# Editing an antibody Fv against a GrdX family protein

The target is a GrdX family protein from Cetobacterium.

Target sequence: MYILITNNPLVNKKYRCMDKIYLKNASLKDVFIQVRDEIHRGANLLTHPLTGGIKPDESPFKSILIQKRSESSLDLESLNIISSAIEVAEKFLRDSCVKKYNANIIKDFQTIDFAMIESGIKSLGGRDGKSL

Starting Fv, numbered sequentially along each chain: VH: QVQLQESGPGLVKPSQTLSLTCTVSGYPINDKYQWNWIRQHPGKGLEWIGYILTRRYKGYNPSLKSRVTISRDTSKNQFSLKLSSVTAADTAVYYCARSNDYLDYWGQGTLVTVSS VL: DVVMTQSPLSLPVTLGQPASISCRSSQSLLDIDDDTYLEWFQQRPGQSPRLLIYGVSNRASGVPDRFSGSGSGTDFTLKISRVEAEDVGVYYCYQSLDRSYTFGQGTKLEIK

Folding the sequences together gives this model.
């Protein structure tokens, strides 16, 4: 069972029928923490939280695909990856000024995030993301 | 049919903590909807207090953030509001409500009076 | 905070006539994905609020087609084409764009 975790309103809109957790107005760090909580409940990462060359302090948007299985077991690889992503995000936010973006730049970041997660979803064989 | 019902004490003394519970029937509390608290002051308009989405992810009205805690108990299908250090200005009818992109189901409301 | 200002605050209307309620926001409610986070609620006497309109112009389930919403950016309007007795109550606009969600002051509709 695939679950999409996102703070991106464009991704939420484009994948309306997909199983997801939509964190409206959440920070990138909030998304990572939600993913970590799901990994503790037996999920594993299907996409990397820092993929795409965009640093945590540059884009406010992130979408991550995870897989939940019927049997609950901790995936240590996923936990290590997401924990490292949280540490990177905390370091950049601590060391950087708060960035303000105009509406056009925000739309560009939303679109880039959508393109990246769409690519990840299509690599799983579904045309509209998660199949029924 | 989804139904929401507020419960809790109708009278709270100043400086104490206001505590309300919303019981949900017809739909399980899960991570798909925001579960909101909204209040209406006597003879005045509506004020959004906050919501809970997941066990951890919450959003609060900045003007109330320092005094508000919203929690949920999925085993009882309930979510709760705690508002600390209340004054007479907190006297209101309190509503619980569900939202995805918009507030679609509301409780009946419960009057809470803050008085000595 | 986004301030929502409604006009008028009191609206006496003759039964069967149209009614119009304005709502103005202190900043644009248009999101970058072209959605506008503006809703209208109706509160009948003694009842809790109910959703009438979401996304500026979409009627919620069970809302009669005599209710319509319009507007863009910062200026929005709720219209009732023919007011019925059951339409008595207070109408609120509401924004859910930013983290501090806010309501307008309310417009009390009465049959005169």
């Amino acid at each position: 069972m695939y679950i999409l975790i996102t703070n991106n309103p464009l991704v939420n809109k484009k994948y309306r029928c997909m199983d997801k957790i939509y964190l409206k107005n959440a920070s990138l760090k909030d998304v990572f923490i939600q993913v970590r909580d799901e990994i503790h409940r037996g999920a594993n990462l299907l996409t990397h939280p820092l993929t795409g060359g965009i640093k945590p302090d540059e884009s406010p948007f992130k979408s991550i695909l995870i897989q939940k299985r019927s049997e609950s077991s901790l995936d240590l690889e996923s936990l290590n990856i997401i924990s490292s992503a949280i540490e990177v995000a905390e370091k950049f936010l601590r060391d950087s000024c708060v960035k303000k973006y105009n509406a056009n730049i925000i739309k560009d970041f939303q679109t880039i995030d959508f393109a990246m997660i769409e690519s990840g979803i299509k690599s799983l064989g579904g045309r509209d993301g998660k199949s029924l | 049919q989804v139904q929401l019902q507020e419960s809790g004490p109708g009278l709270v003394k100043p400086s104490q903590t206001l505590s309300l519970t919303c019981t949900v029937s017809g739909y399980p509390i899960n991570d798909k909807y925001q579960w909101n608290w909204i209040r209406q002051h006597p003879g005045k308009g509506l004020e959004w207090i906050g919501y809970i989405l997941t066990r951890r992810y919450k959003g609060y009205n900045p003007s109330l953030k320092s005094r508000v805690t919203i929690s949920r108990d999925t085993s009882k299908n309930q979510f709760s509001l705690k508002l600390s250090s209340v004054t007479a200005a907190d006297t209101a009818v309190y509503y619980c409500a569900r939202s995805n992109d918009y507030l679609d189901y509301w409780g009946q409301g419960t009057l809470v009076t803050v008085s000595s | 905070d986004v301030v929502m200002t409604q006009s008028p605050l009191s609206l006496p209307v003759t039964l069967g006539q149209p009614a119009s309620i304005s709502c103005r926001s202190s900043q644009s409610l248009l999101d970058i994905d072209d959605d506008t986070y503006l809703e209208w609620f109706q509160q009948r006497p003694g009842q809790s609020p109910r959703l009438l309109i979401y996304g500026v112009s979409n009627r919620a389930s069970g809302v009669p087609d005599r209710f319509s919403g319009s507007g863009s950016g910062t200026d929005f309007t709720l219209k009732i084409s023919r007011v019925e007795a059951e339409d008595v109550g207070v109408y609120y606009c509401y924004q859910s764009l930013d983290r501090s969600y806010t309501f307008g002051q309310g417009t009390k509709l009465e049959i005169k």

All structures and outcomes here come from computational prediction, not from experiment.

## 1. Light-chain S96V

Grafting light-chain S96V onto the starting design loosens its predicted grip on the target. In CDR-L3, S96 hydrogen bonds to target K24 through its backbone. Valine has the same backbone atoms, but the variant cannot be placed reliably on the target. Its branched, nonpolar side chain may crowd the loop or disturb the shape that presents this bond. Serine stays.

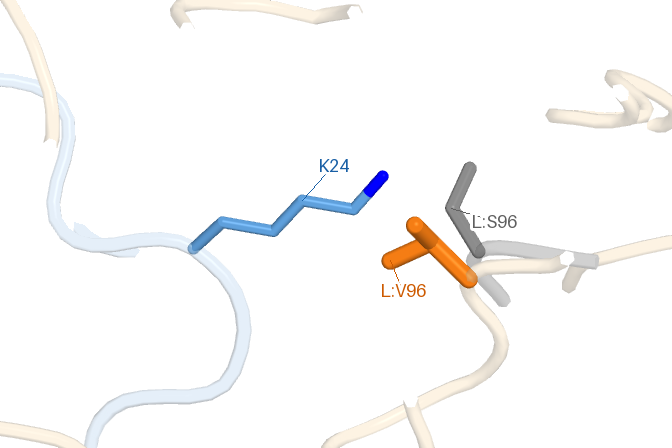
Light-chain S96V beside target K24, with the old side chain in gray, the new one in orange and target residues in blue. In every panel, a dashed line is a polar contact in that particular model; some don't hold up in repeat predictions, and the text doesn't count them.

## 2. Light-chain D33Y

From what the model says, light-chain D33Y likely diminishes binding. D33, in CDR-L1, only grazes the target's helical residues P9, L10, K13 and Q110. With tyrosine, the binding arrangement becomes uncertain, perhaps because the ring is too large for the space between these helices. The edit is dropped.

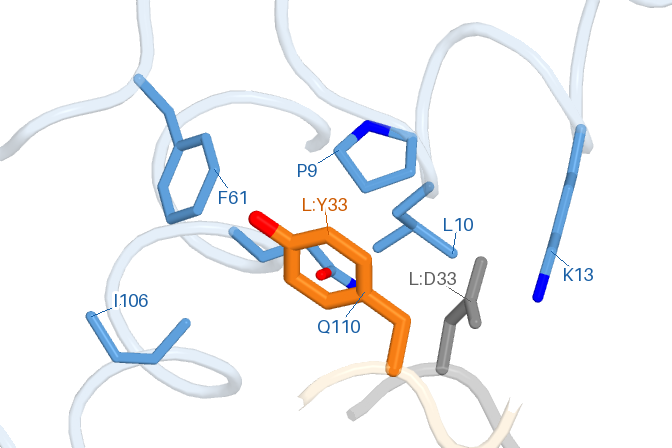
Light-chain D33Y with target P9, L10, K13, F61, I106 and Q110.

## 3. Light-chain D33N

In the light-chain D33N variant, the predicted bond with the target is much stronger than in the starting design. Where aspartate makes only glancing contact, asparagine rests against target L10, hydrogen bonds to target Q110 and uses its backbone to bond to target K13. Light-chain D35 also settles against target K13, and heavy-chain R56 against target D37.

Asparagine is about the size of aspartate, but it is neutral and can donate hydrogen bonds, which probably makes it easier to bury beside a leucine. Together with the tyrosine result, this suggests a site for a compact, uncharged polar group. This candidate becomes the current lead.

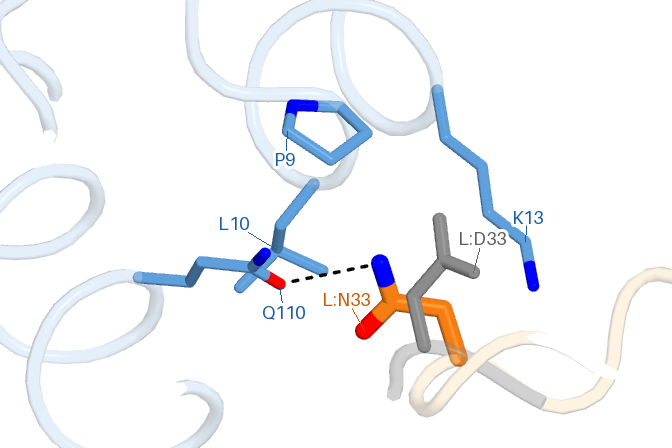
Light-chain D33N with target P9, L10, K13 and Q110.

## 4. Heavy-chain Y57S

What is modeled in this case is heavy-chain Y57S, and it appears to impair binding severely. Y57, in CDR-H2, lies against target L23, A26 and D30 and hydrogen bonds to the backbone of target K24 and A26. The serine variant yields no dependable complex. Serine has a hydroxyl too, but presumably cannot reach as far or cover the same surface. Tyrosine is kept.

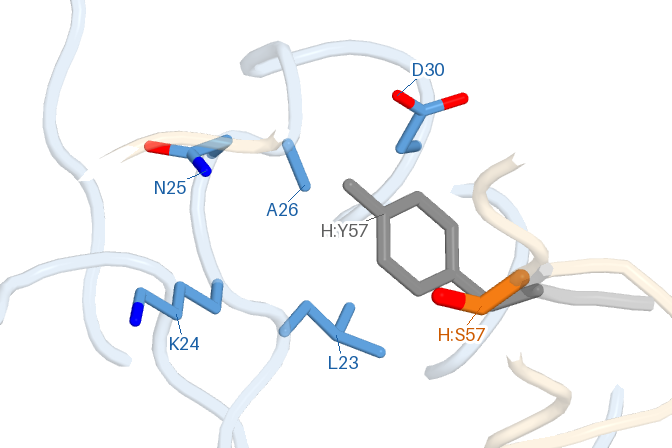
Heavy-chain Y57S laid onto the earlier design's pose, with target L23, K24, N25, A26 and D30.

## 5. Heavy-chain R55E

Introducing heavy-chain R55E sharply decreases predicted affinity. In the current lead, this CDR-H2 arginine forms a salt bridge with target D37, although it also sits near the positive target R41. Glutamate might seem a good partner for R41, yet the model cannot settle on how the variant binds. A likely cost is that attraction to D37 turns into repulsion. The edit is discarded.

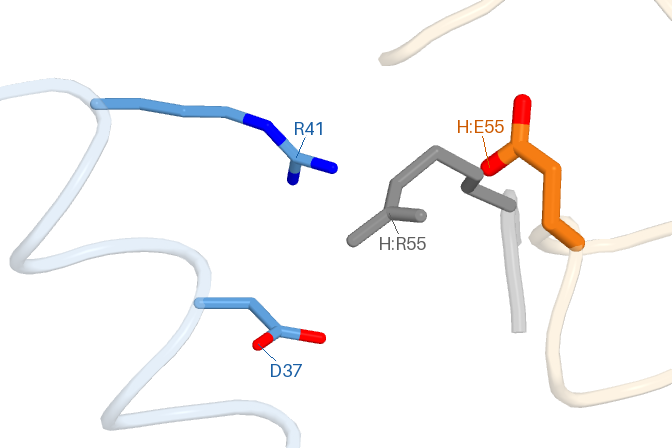
Heavy-chain R55E with target D37 and R41.

## 6. Heavy-chain Y57T

Heavy-chain Y57T is likely, relative to the current lead, highly detrimental to binding. Threonine offers a methyl group as well as a hydroxyl, but again no reliable placement emerges. It is probably still too short to replace the ring against target L23 or to reach the backbone of target K24 and A26. The current lead stands.

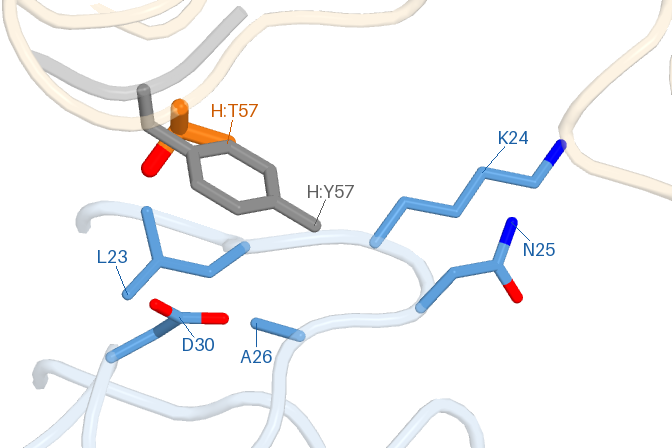
Heavy-chain Y57T laid onto the earlier design's pose, with target L23, K24, N25, A26 and D30.

## 7. Heavy-chain Y57Q

Grafting heavy-chain Y57Q onto the current lead greatly loosens its modeled grip. Glutamine is longer than serine or threonine and can form hydrogen bonds, but its complex is also uncertain. All three results suggest that polarity alone is not enough: the target's loop from L23 to A26 seems to need a broad, rigid ring with a polar tip. Tyrosine remains.

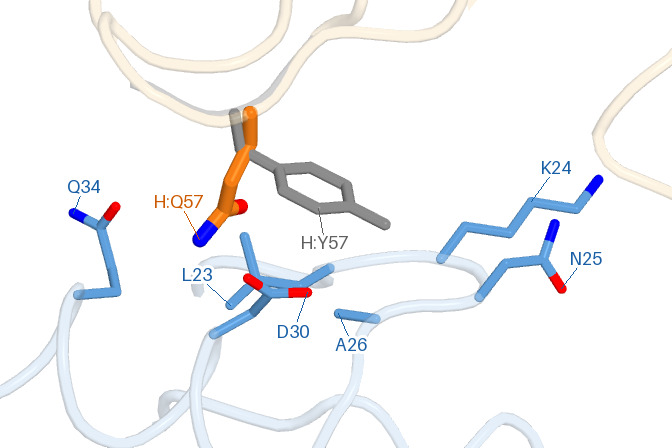
Heavy-chain Y57Q laid onto the earlier design's pose, with target L23, K24, N25, A26, D30 and Q34.

## 8. Light-chain I32V

From what the model says, light-chain I32V likely enhances binding. In CDR-L1, I32 leans on a target helix at A103, I106, K107 and Q110. Valine, one methyl group shorter, keeps these contacts except for Q110, and heavy-chain R56 loses its close packing with target D37.

Lost contacts do not explain a gain. Possibly the smaller hydrophobic side chain fits the helix more comfortably, next to where light-chain N33 meets target Q110. The current lead now carries both D33N and I32V.

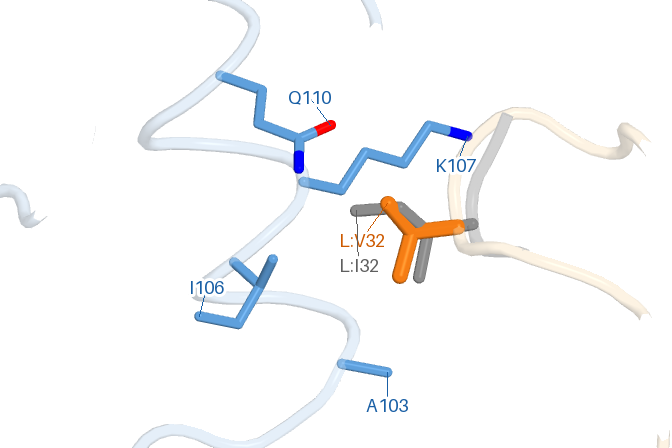
Light-chain I32V with target A103, I106, K107 and Q110.

## 9. Light-chain R99L

In the light-chain R99L variant, the predicted bond with the target is about as strong as in the current lead. R99, in CDR-L3, lies against target N25 and hydrogen bonds to its backbone, whereas leucine makes no lasting contact. The arginine's interactions therefore seem to add little, perhaps because water competes for them. With no clear gain, the edit is not carried forward.

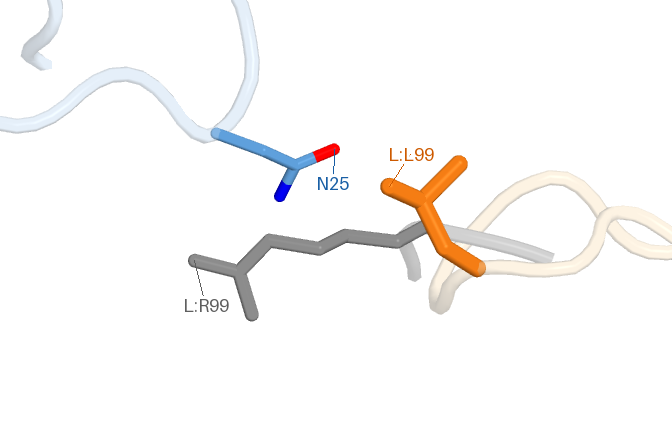
Light-chain R99L with target N25.

## 10. Light-chain Y37Q

What is modeled here is light-chain Y37Q, and it appears to impair binding greatly. Y37, in CDR-L1, merely brushes target K24, while glutamine forms a hydrogen bond with it. The rest of the loop changes too. Light-chain N33 gains packing against target K13 but loses its contact with L10 and its bond to Q110, and light-chain V32 leaves target A103.

The ring may help hold CDR-L1 in position, a role that a new hydrogen bond would not replace. Y37 is retained.

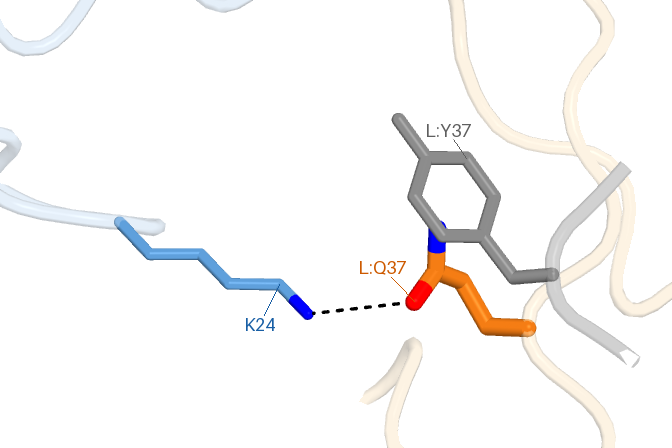
Light-chain Y37Q with target K24.

## 11. Heavy-chain D31S

Introducing heavy-chain D31S decreases predicted affinity by a wide margin. D31, in CDR-H1, touches target I21 and lies near the similarly charged target E38. Serine keeps the I21 contact and removes that apparent repulsion, but the salt bridge between heavy-chain R55 and target D37 disappears. Aspartate may help organize the nearby heavy-chain loops, though the contacts leave the size of the loss unexplained. The edit is set aside.

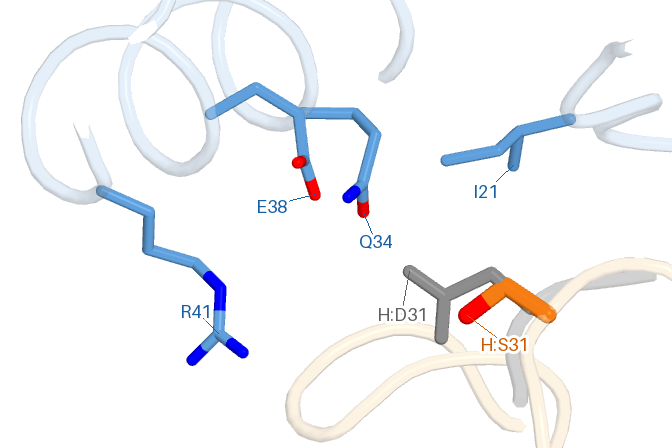
Heavy-chain D31S with target I21, Q34, E38 and R41.

## 12. Heavy-chain T54Q

Heavy-chain T54Q is likely very detrimental to binding compared with the current lead. T54, in CDR-H2, sits against the target's helical Q34 and hydrogen bonds to it. With glutamine, the model finds no convincing way to dock the Fv. The longer, more flexible side chain probably overshoots a contact that suits a short hydroxyl-bearing residue. Threonine stays.

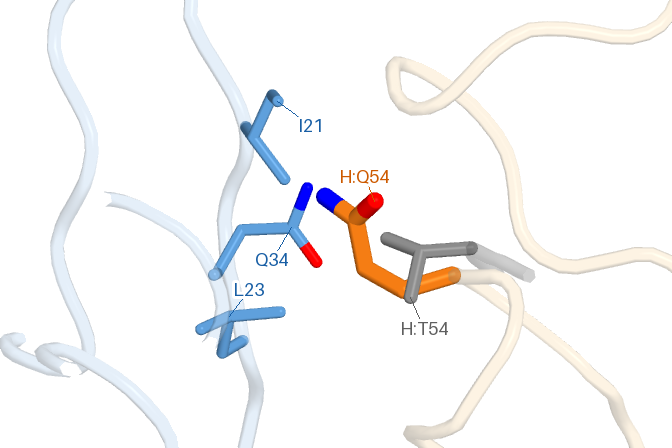
Heavy-chain T54Q laid onto the earlier design's pose, with target I21, L23 and Q34.

## 13. Heavy-chain L53Y

Grafting heavy-chain L53Y onto the current lead markedly loosens its predicted grip. L53, in CDR-H2, makes a hydrophobic contact with target L23. Tyrosine keeps this, extends along the target strand to I21 and Y22, and hydrogen bonds to the Y22 backbone. Meanwhile, heavy-chain R56 trades its packing against target I33 for packing against D37.

The larger ring may push CDR-H2 out of its preferred seat, so a broader contact need not mean a better fit. Leucine is kept.

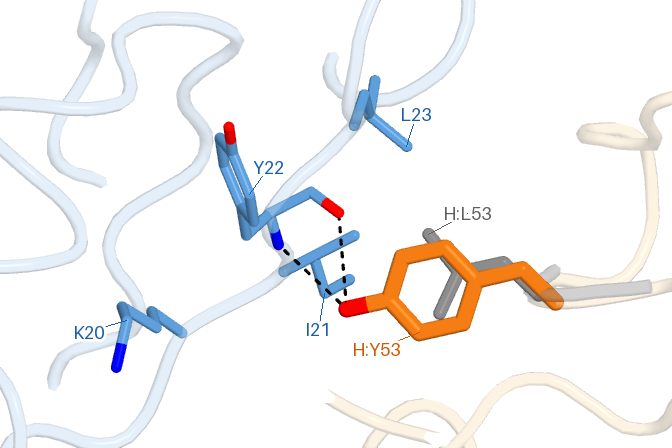
Heavy-chain L53Y with target K20, I21, Y22 and L23.

## 14. Light-chain D98G

From what the model says, light-chain D98G likely enhances binding. D98, in CDR-L3, is only in faint contact with target N25, whereas glycine hydrogen bonds to N25 through its backbone. Removing the charged side chain plausibly lets the loop come closer or adopt a turn that favors this bond. The edit joins the current lead.

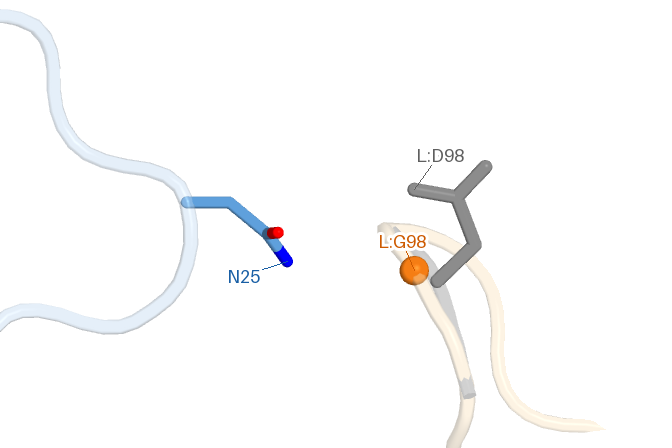
Light-chain D98G with target N25.

## The resulting design

The best design combines light-chain I32V, D33N and D98G with an unchanged heavy chain. It is predicted to bind far better than the starting Fv, and its interface is modeled with confidence.

Final sequence: VH: QVQLQESGPGLVKPSQTLSLTCTVSGYPINDKYQWNWIRQHPGKGLEWIGYILTRRYKGYNPSLKSRVTISRDTSKNQFSLKLSSVTAADTAVYYCARSNDYLDYWGQGTLVTVSS VL: DVVMTQSPLSLPVTLGQPASISCRSSQSLLDVNDDTYLEWFQQRPGQSPRLLIYGVSNRASGVPDRFSGSGSGTDFTLKISRVEAEDVGVYYCYQSLGRSYTFGQGTKLEIK

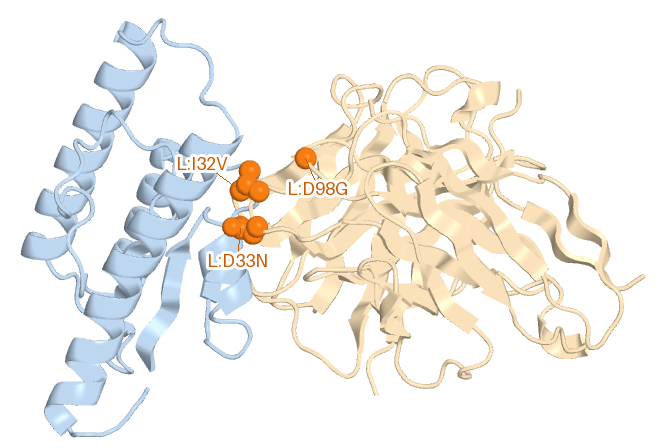
The whole final complex, with the target in pale blue, the binder in pale orange and side chains that differ from the start as orange spheres.

## What the predictions favor for this target

On the heavy chain, the predictions favor tyrosine at 57 against the target loop from L23 to A26, a modest hydrophobe such as L53 against target L23, and a short polar residue such as T54 at target Q34. Heavy-chain K32 and R56 form salt bridges with target D19 and D37, though neither is tested by an edit. Heavy-chain D31 and R55 are preferred to the replacements tried, even though R55 is not among the final design's contacts.

On the light chain, they favor a small hydrophobe at 32 against target A103, I106 and K107, and a compact neutral amide at 33 between target L10 and Q110. Light-chain D35 pairs with target K13, and Y37 may support CDR-L1. Small residues at light-chain 96 and 98, serine and glycine, suit backbone bonds to target K24 and N25, while position 99 accepts arginine or leucine.

The predictions argue against extra bulk at heavy-chain 53 and 54 or light-chain 33 and 96, against losing the rings at heavy-chain 57 and light-chain 37, and against a negative charge at heavy-chain 55. They also caution against adding a hydrogen bond or removing an apparent repulsion without checking what happens to the neighboring contacts.